A surface that mixes exposed hydrocarbon with charged side chains asks two things of a partner: to cover the nonpolar patches, and to compensate any polar group that it cuts off from water. This site on a PaaI family thioesterase from Gammaproteobacteria posed that problem to an antibody Fv. All structures and outcomes here were computed predictions, and none was tested in the laboratory.

Target sequence: MKDLKEKMKKFLGSKPEFLSILGFEDFSFDEEKNTYSCVFNPTTALTHSNGTIVQGGFVAGMLDSAMSQFILNIHEFKVNPLTLDLDVKYLMSCRPGKLEVHAKILKMGKSIAFTSAEMYQEGNLIARASSTSKLITFR

Starting Fv: VH: QVQLQQPGAELVKPGASVKLSCKASGYTNTYYTMNWVKQRPGQGLEWIGNVYTFIDLPNYNEKFKNKATLTVDTSSSTAYMQLSSLTSDDSAFYYCVRSSFLKGNYWGQGTLVTVSA VL: EIVMTQAAPSVPVTPGESVSISCRSSKSLLFYFGVILLNWFLQRPGQSPQLLIYRQSRRASGVPDRFSGSGSETAFTLRTSRVEAEDVGVYYCMQTATPQSTFGSGTKLELK

Residues were numbered sequentially along each chain, without an antibody convention. In the starting model, heavy-chain Phe101 lay against target Phe29, Asn73 and Ile74, while heavy-chain Thr33 and Ser99 hydrogen-bonded to target Glu76. The first light-chain loop covered target Leu12, Ser14 and Phe77. Each step was compared with the baseline, the best design up to that point, and only improvements were carried forward.

In the first step the binder took on light-chain P99G, and its predicted engagement was preserved. Proline and glycine both merely grazed target Lys78, so the ring apparently had little packing to lose.

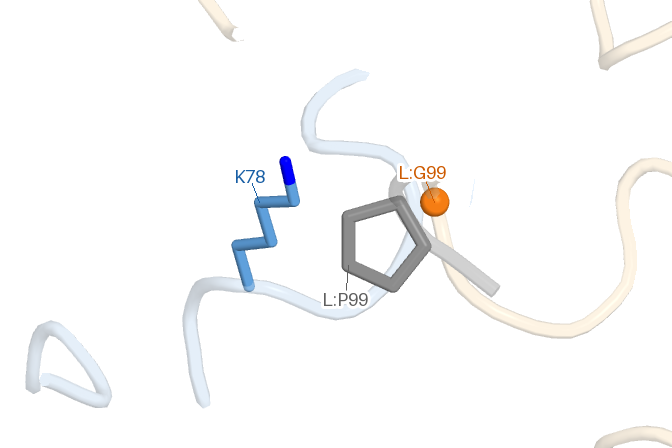
Light-chain P99G near target Lys78, with the old binder overlaid on the new pose, the old side chain gray, the new one orange and the target's residues blue. These views use one predicted model apiece and draw its polar contacts as dashes; the description keeps to bonds found in a majority of the models.

The heavy-chain F54L variant was predicted to bind about as well as the baseline. Phenylalanine had rested on target Ile74, His75 and Met108, whereas leucine only brushed His75, Val79 and Lys110. The binder shifted, and new contacts elsewhere may have compensated.

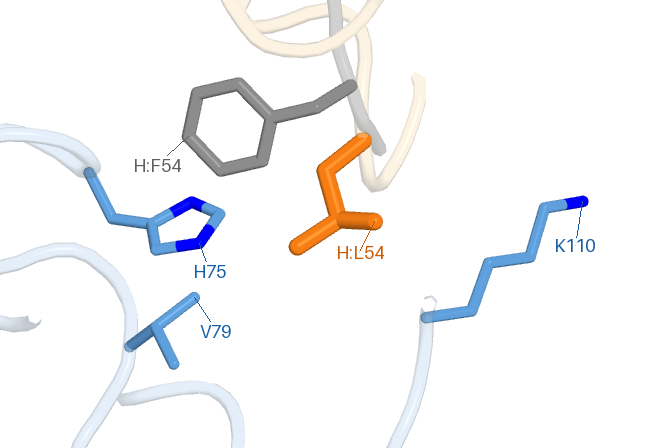
Heavy-chain F54L with target His75, Val79 and Lys110, the old binder overlaid on the new pose.

With heavy-chain T30D+L102F and light-chain Y32R applied, modelled binding was maintained. Heavy-chain Phe102 kept the leucine's contacts with target Phe29 and Tyr36 and added Phe70, Asn73 and Ile74, while position 30 stayed unengaged. Light-chain position 32 exchanged target Leu12 for Ser14 and Phe77. The pose moved and lost hydrogen bonds to target Asn73 and Glu76, perhaps cancelling the broader packing.

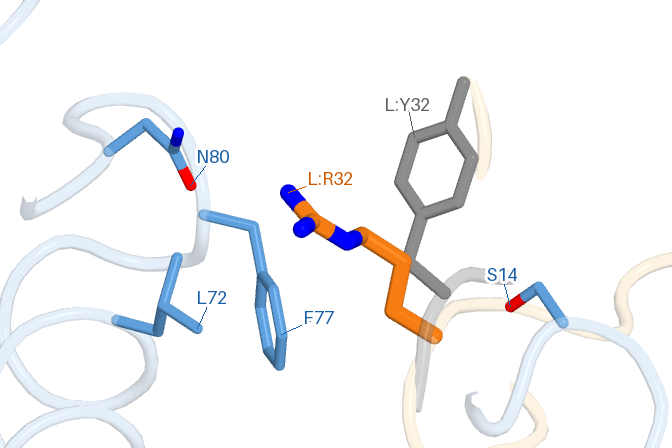
Light-chain Y32R with target Ser14, Leu72, Phe77 and Asn80, the old binder overlaid.

When the binder took on heavy-chain Y31F, its expected engagement changed little. Either ring lay against target Ile74, Ile105 and Met108, suggesting that this nonpolar patch had no need of the hydroxyl.

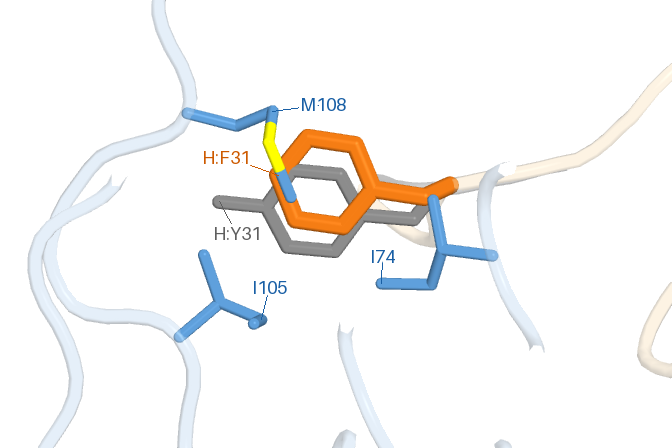
Heavy-chain Y31F beside target Ile74, Ile105 and Met108.

The heavy-chain F54N variant was likewise predicted to be about as able to bind. The small amide retained only a glancing contact with target His75, while light-chain Arg55 gained a salt bridge to target Asp26. Since leucine had also been tolerated, the ring at heavy-chain position 54 appeared dispensable.

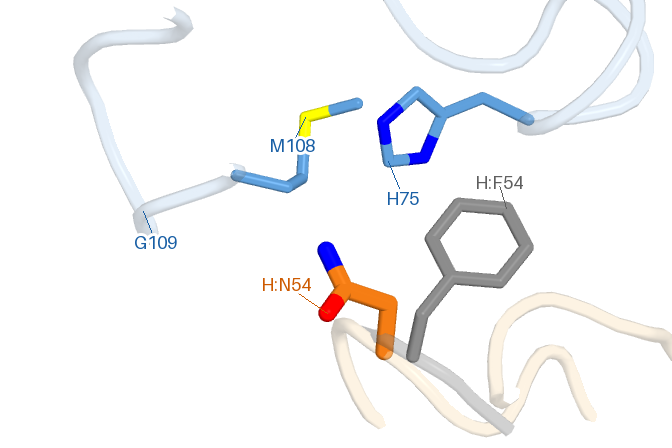
Heavy-chain F54N with target His75, Met108 and Gly109, the old binder overlaid.

With heavy-chain Y52M+S100N and light-chain P99L applied, predicted binding was enhanced, and this design became the baseline. The flexible heavy-chain Met52 kept the tyrosine's contact with target His75 and added Lys78, and heavy-chain Asn100 reached target Phe29 where serine had no steady partner. Light-chain Leu99 went well beyond proline, packing against target Asp3, Leu4, Lys5 and Lys78 and making a backbone hydrogen bond to Asp3. Replacing proline frees a backbone NH, and leucine suits the hydrocarbon stems of lysines, but the gain could not be assigned to any one substitution.

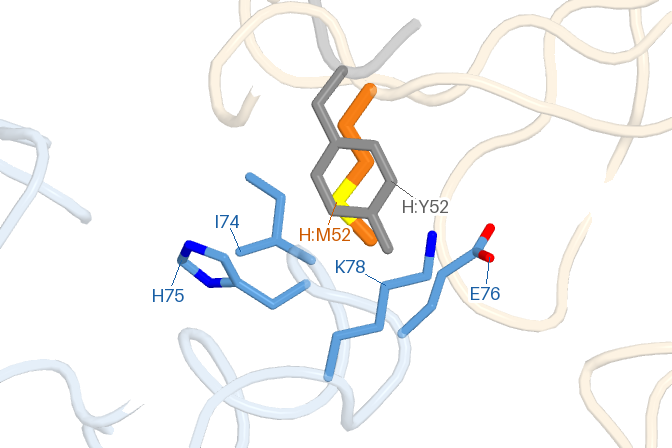
Heavy-chain Y52M among target Ile74, His75, Glu76 and Lys78.

When light-chain S28D+T98V was introduced, predicted engagement was impaired. Light-chain Asp28 formed a salt bridge with target Lys9 where serine had been idle, but Val98 lost the threonine's contact with target Glu6. The backbone of heavy-chain Leu57 also lost its hydrogen bond to target Lys78. The new ion pair apparently did not repay these losses.

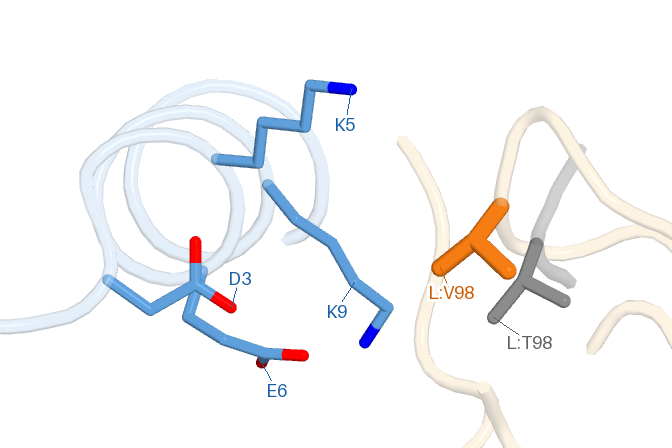
Light-chain T98V near target Asp3, Lys5, Glu6 and Lys9.

The variant with heavy-chain N100G and light-chain F31G+L99R was expected to bind about as well as the baseline. Light-chain Gly31 gave up packing against target Lys5, Lys9 and Phe77, and Arg99 abandoned the leucine's contacts, only skimming target Arg139. Heavy-chain Gly100 traded target Phe29 for a backbone hydrogen bond to Glu76, and the altered pose brought heavy-chain Ile55 onto target Met108. The contacts did not readily explain why so much lost packing was tolerated.

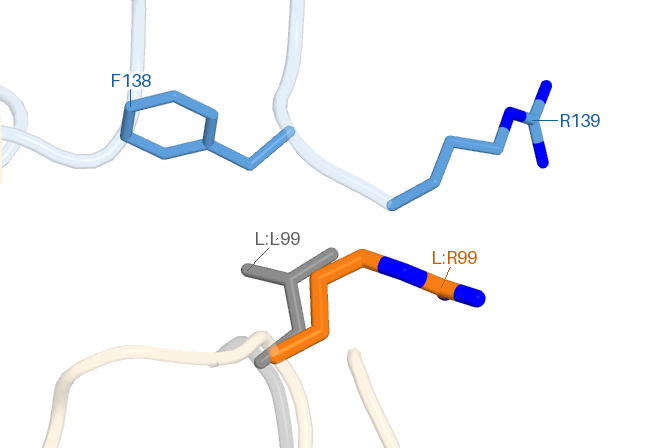
Light-chain L99R with target Phe138 and Arg139, the old binder overlaid.

With heavy-chain T33V+F54I+F101Q applied, computed binding was reduced. Phe101 had occupied a largely nonpolar patch formed by target Phe29, Phe70, Asn73 and Ile74, which glutamine left for Glu76. Val33 still touched target Glu76 but lacked the hydroxyl to hydrogen-bond with it, and Ile54 lost the packing against target His75. Vacating the patch was a plausible cost, though the pose also changed and no substitution was isolated.

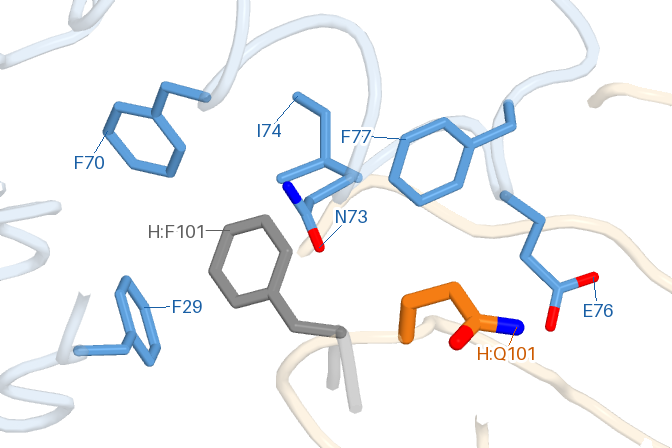
Heavy-chain F101Q with target Phe29, Phe70, Asn73, Ile74 and Glu76.

When the binder took on heavy-chain F101H and light-chain T96D, its predicted engagement was severely impaired. Histidine, aromatic but much more polar than phenylalanine, also left the patch for target Glu76. Light-chain Asp96 kept the backbone hydrogen bond to target Lys5 and added a salt bridge to it. The lost nonpolar contact seemed the likelier cause, although desolvating the aspartate could have contributed.

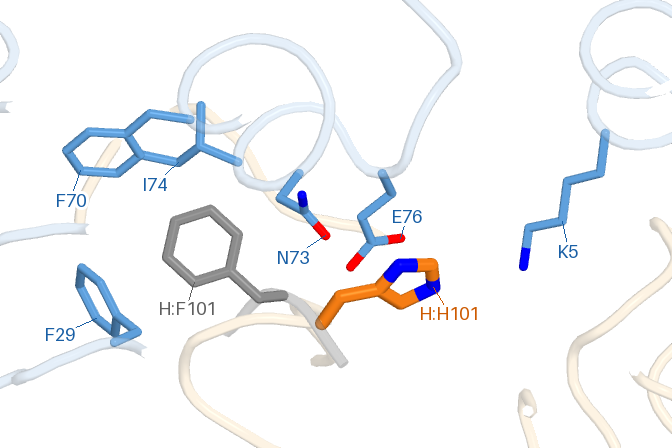
Heavy-chain F101H with target Phe29, Phe70, Asn73, Ile74 and Glu76.

The variant with heavy-chain L102V+K103Y and light-chain Y32L was predicted to be better able to bind, and it became the baseline. Light-chain Leu32 kept the tyrosine's contacts with target Leu12 and Phe77 and exchanged Pro16 for Lys9. Heavy-chain position 102 remained marginal near target Phe27, and position 103 lost its faint contact with target Phe29. These modest changes left the cause uncertain, though a new hydrogen bond from heavy-chain Asn59 to target Lys78 may have helped.

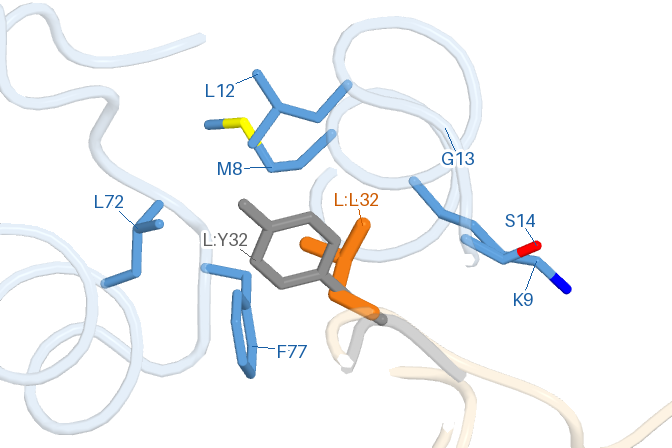
Light-chain Y32L among target Lys9, Leu12, Ser14 and Phe77.

With heavy-chain I55T and light-chain S28D+F31E applied, modelled binding was reduced. Light-chain Glu31 replaced packing across target Lys5, Lys9 and Phe77 with a salt bridge to Lys5. Light-chain Asp28 found no steady partner this time, and heavy-chain position 55 still only grazed target His75. Because glycine at light-chain position 31 had been tolerated in another combination, ring loss alone was an insufficient explanation. The added charges, or a shifted pose lacking hydrogen bonds to target Glu76 and Lys78, may have mattered.

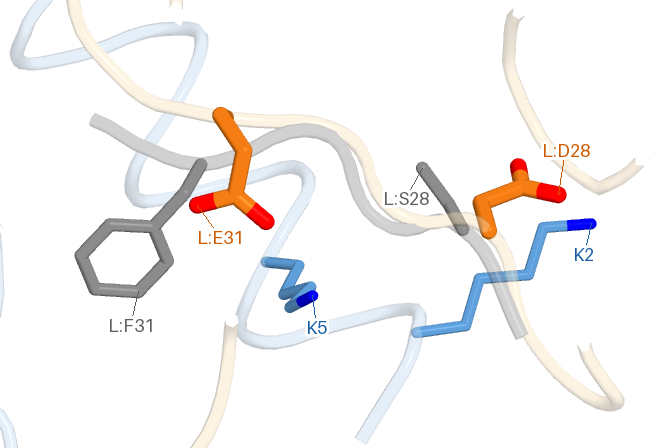
Light-chain S28D+F31E with target Lys2 and Lys5, the old binder overlaid.

When heavy-chain F101T and light-chain L99P were introduced, expected engagement fell sharply. The phenylalanine had by now also reached target Tyr36, but the short, polar threonine only skirted Asn73 and Glu76. Proline gave up the leucine's packing along target Asp3 to Lys5 and its backbone hydrogen bond. The binder moved, probably because both chains had lost a foothold at once.

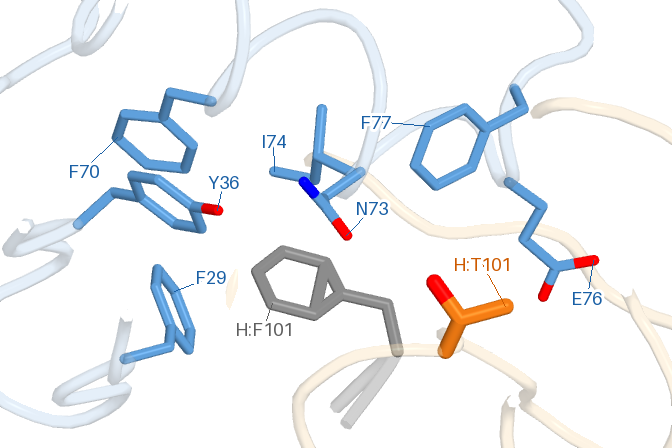
Heavy-chain F101T with target Phe29, Tyr36, Phe70, Asn73, Ile74 and Glu76.

The variant with heavy-chain Y27W+F101D and light-chain F33Y was predicted to be less able to bind. Heavy-chain Asp101 left the nonpolar patch and lay close to target Glu76, where like charges presumably repelled, while Trp27 lost the tyrosine's contacts with target Glu31 and Glu32. In the displaced pose, light-chain Tyr33 lost a backbone hydrogen bond with target Ser14 and exchanged Phe24, Phe27 and Phe77 for Phe18 and Leu72. The penalty may have been shared.

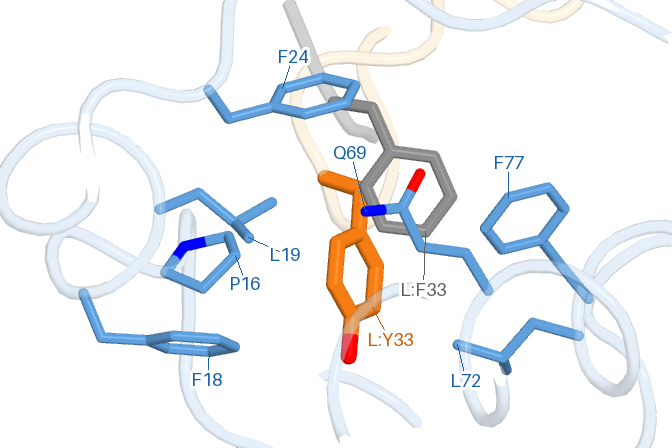
Light-chain F33Y among target Phe18, Leu19, Phe24, Gln69, Leu72 and Phe77.

With heavy-chain M52L applied alone, predicted binding was enhanced, giving a new baseline. Leucine touched target His75 and Glu76 just as methionine had, and a hydrogen bond to Glu76 passed from heavy-chain Thr33 to Asn50. The contacts offered no clear explanation, but a less flexible side chain may have paid less to become ordered.

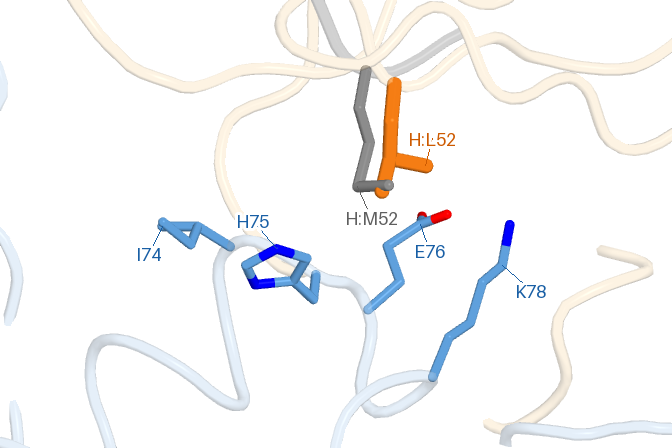
Heavy-chain M52L beside target Ile74, His75, Glu76 and Lys78.

When the binder took on heavy-chain Y27F+F101I, its computed engagement was enhanced, and both substitutions were kept. Ile101 met the same target residues as phenylalanine (Phe29, Tyr36, Phe70, Asn73 and Ile74), suggesting that the patch needed hydrophobic bulk and could do without a ring. Heavy-chain Phe27 released target Glu31 and Glu32, while nearby heavy-chain Asn29 settled against target Phe29 and Glu31. Either substitution could have supplied the gain.

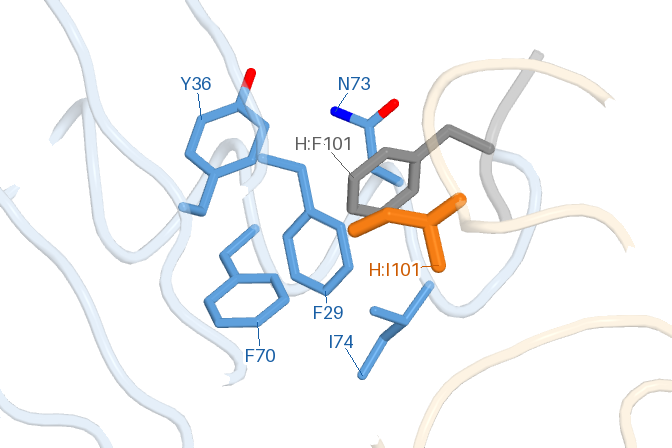
Heavy-chain F101I among target Phe29, Tyr36, Phe70, Asn73 and Ile74.

The variant with heavy-chain R98N and light-chain L30R+R55S was predicted to be far less able to bind. It could not be placed reliably on the target, so its contacts were unknown. In the baseline, heavy-chain Arg98 and light-chain Arg55 had formed salt bridges with target Glu31 and Asp26, respectively, and light-chain Leu30 had lain against target Ser14 and Lys15. Removing both ion pairs while putting a cation near target lysines was a plausible cause.

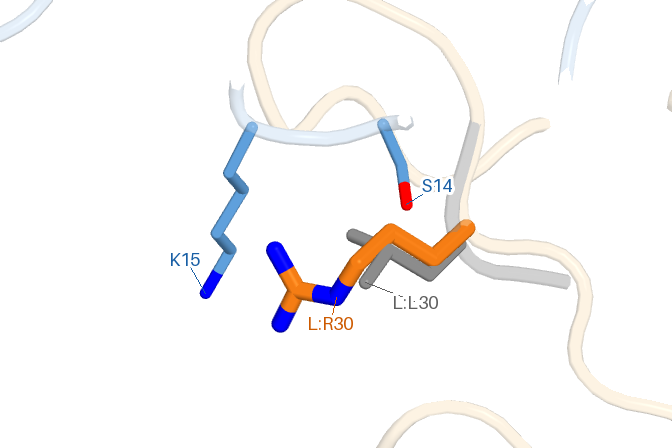
Light-chain L30R near target Ser14 and Lys15, the variant overlaid on the baseline pose.

The best design overall carried heavy-chain Y27F+Y52L+S100N+F101I+L102V+K103Y and light-chain Y32L+P99L. It was predicted to bind far better than the starting Fv, with a confidently modelled interface.

Final Fv: VH: QVQLQQPGAELVKPGASVKLSCKASGFTNTYYTMNWVKQRPGQGLEWIGNVLTFIDLPNYNEKFKNKATLTVDTSSSTAYMQLSSLTSDDSAFYYCVRSNIVYGNYWGQGTLVTVSA VL: EIVMTQAAPSVPVTPGESVSISCRSSKSLLFLFGVILLNWFLQRPGQSPQLLIYRQSRRASGVPDRFSGSGSETAFTLRTSRVEAEDVGVYYCMQTATLQSTFGSGTKLELK

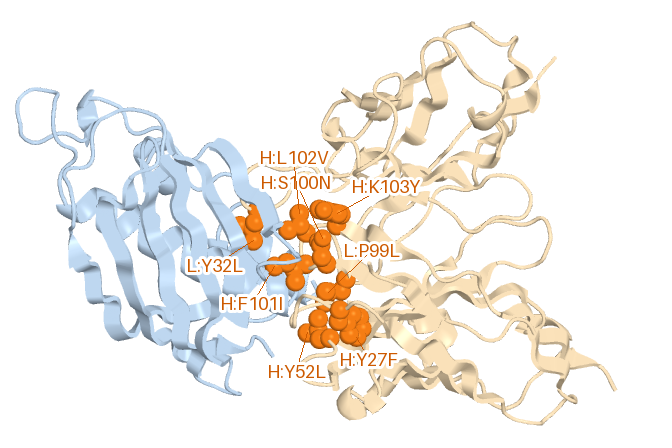
The final complex, with the target pale blue, the binder pale orange and the side chains that differ from the start as orange spheres.

The predictions most consistently favored a substantial hydrophobic side chain, isoleucine or phenylalanine, at heavy-chain position 101, facing target Phe29, Tyr36, Phe70 and Ile74. Every variant with a polar or charged residue there fared worse, although each carried other substitutions. Leucine was preferred to methionine at heavy-chain position 52, against target His75 and Glu76, the only gain traced to a single substitution. The favored design also spread nonpolar light-chain residues 30 to 33 over the surface around target Leu12, Leu19 and Phe77, with backbone hydrogen bonds to Lys9 and Ser14, and set light-chain Leu99 along target Asp3 to Lys5. Light-chain Phe31 and Leu99 were nevertheless replaceable in one combination, and heavy-chain positions 31 and 54 tolerated the early single substitutions.

Around this packing, the favored model gave target acids polar partners: heavy-chain Arg98 for Glu31, light-chain Arg55 and Arg58 for Asp26, and heavy-chain Asn50 for Glu76. The predictions argued against combinations that made heavy-chain position 101 polar, removed heavy-chain Arg98 and light-chain Arg55, or added light-chain carboxylates, even when these formed salt bridges with target lysines.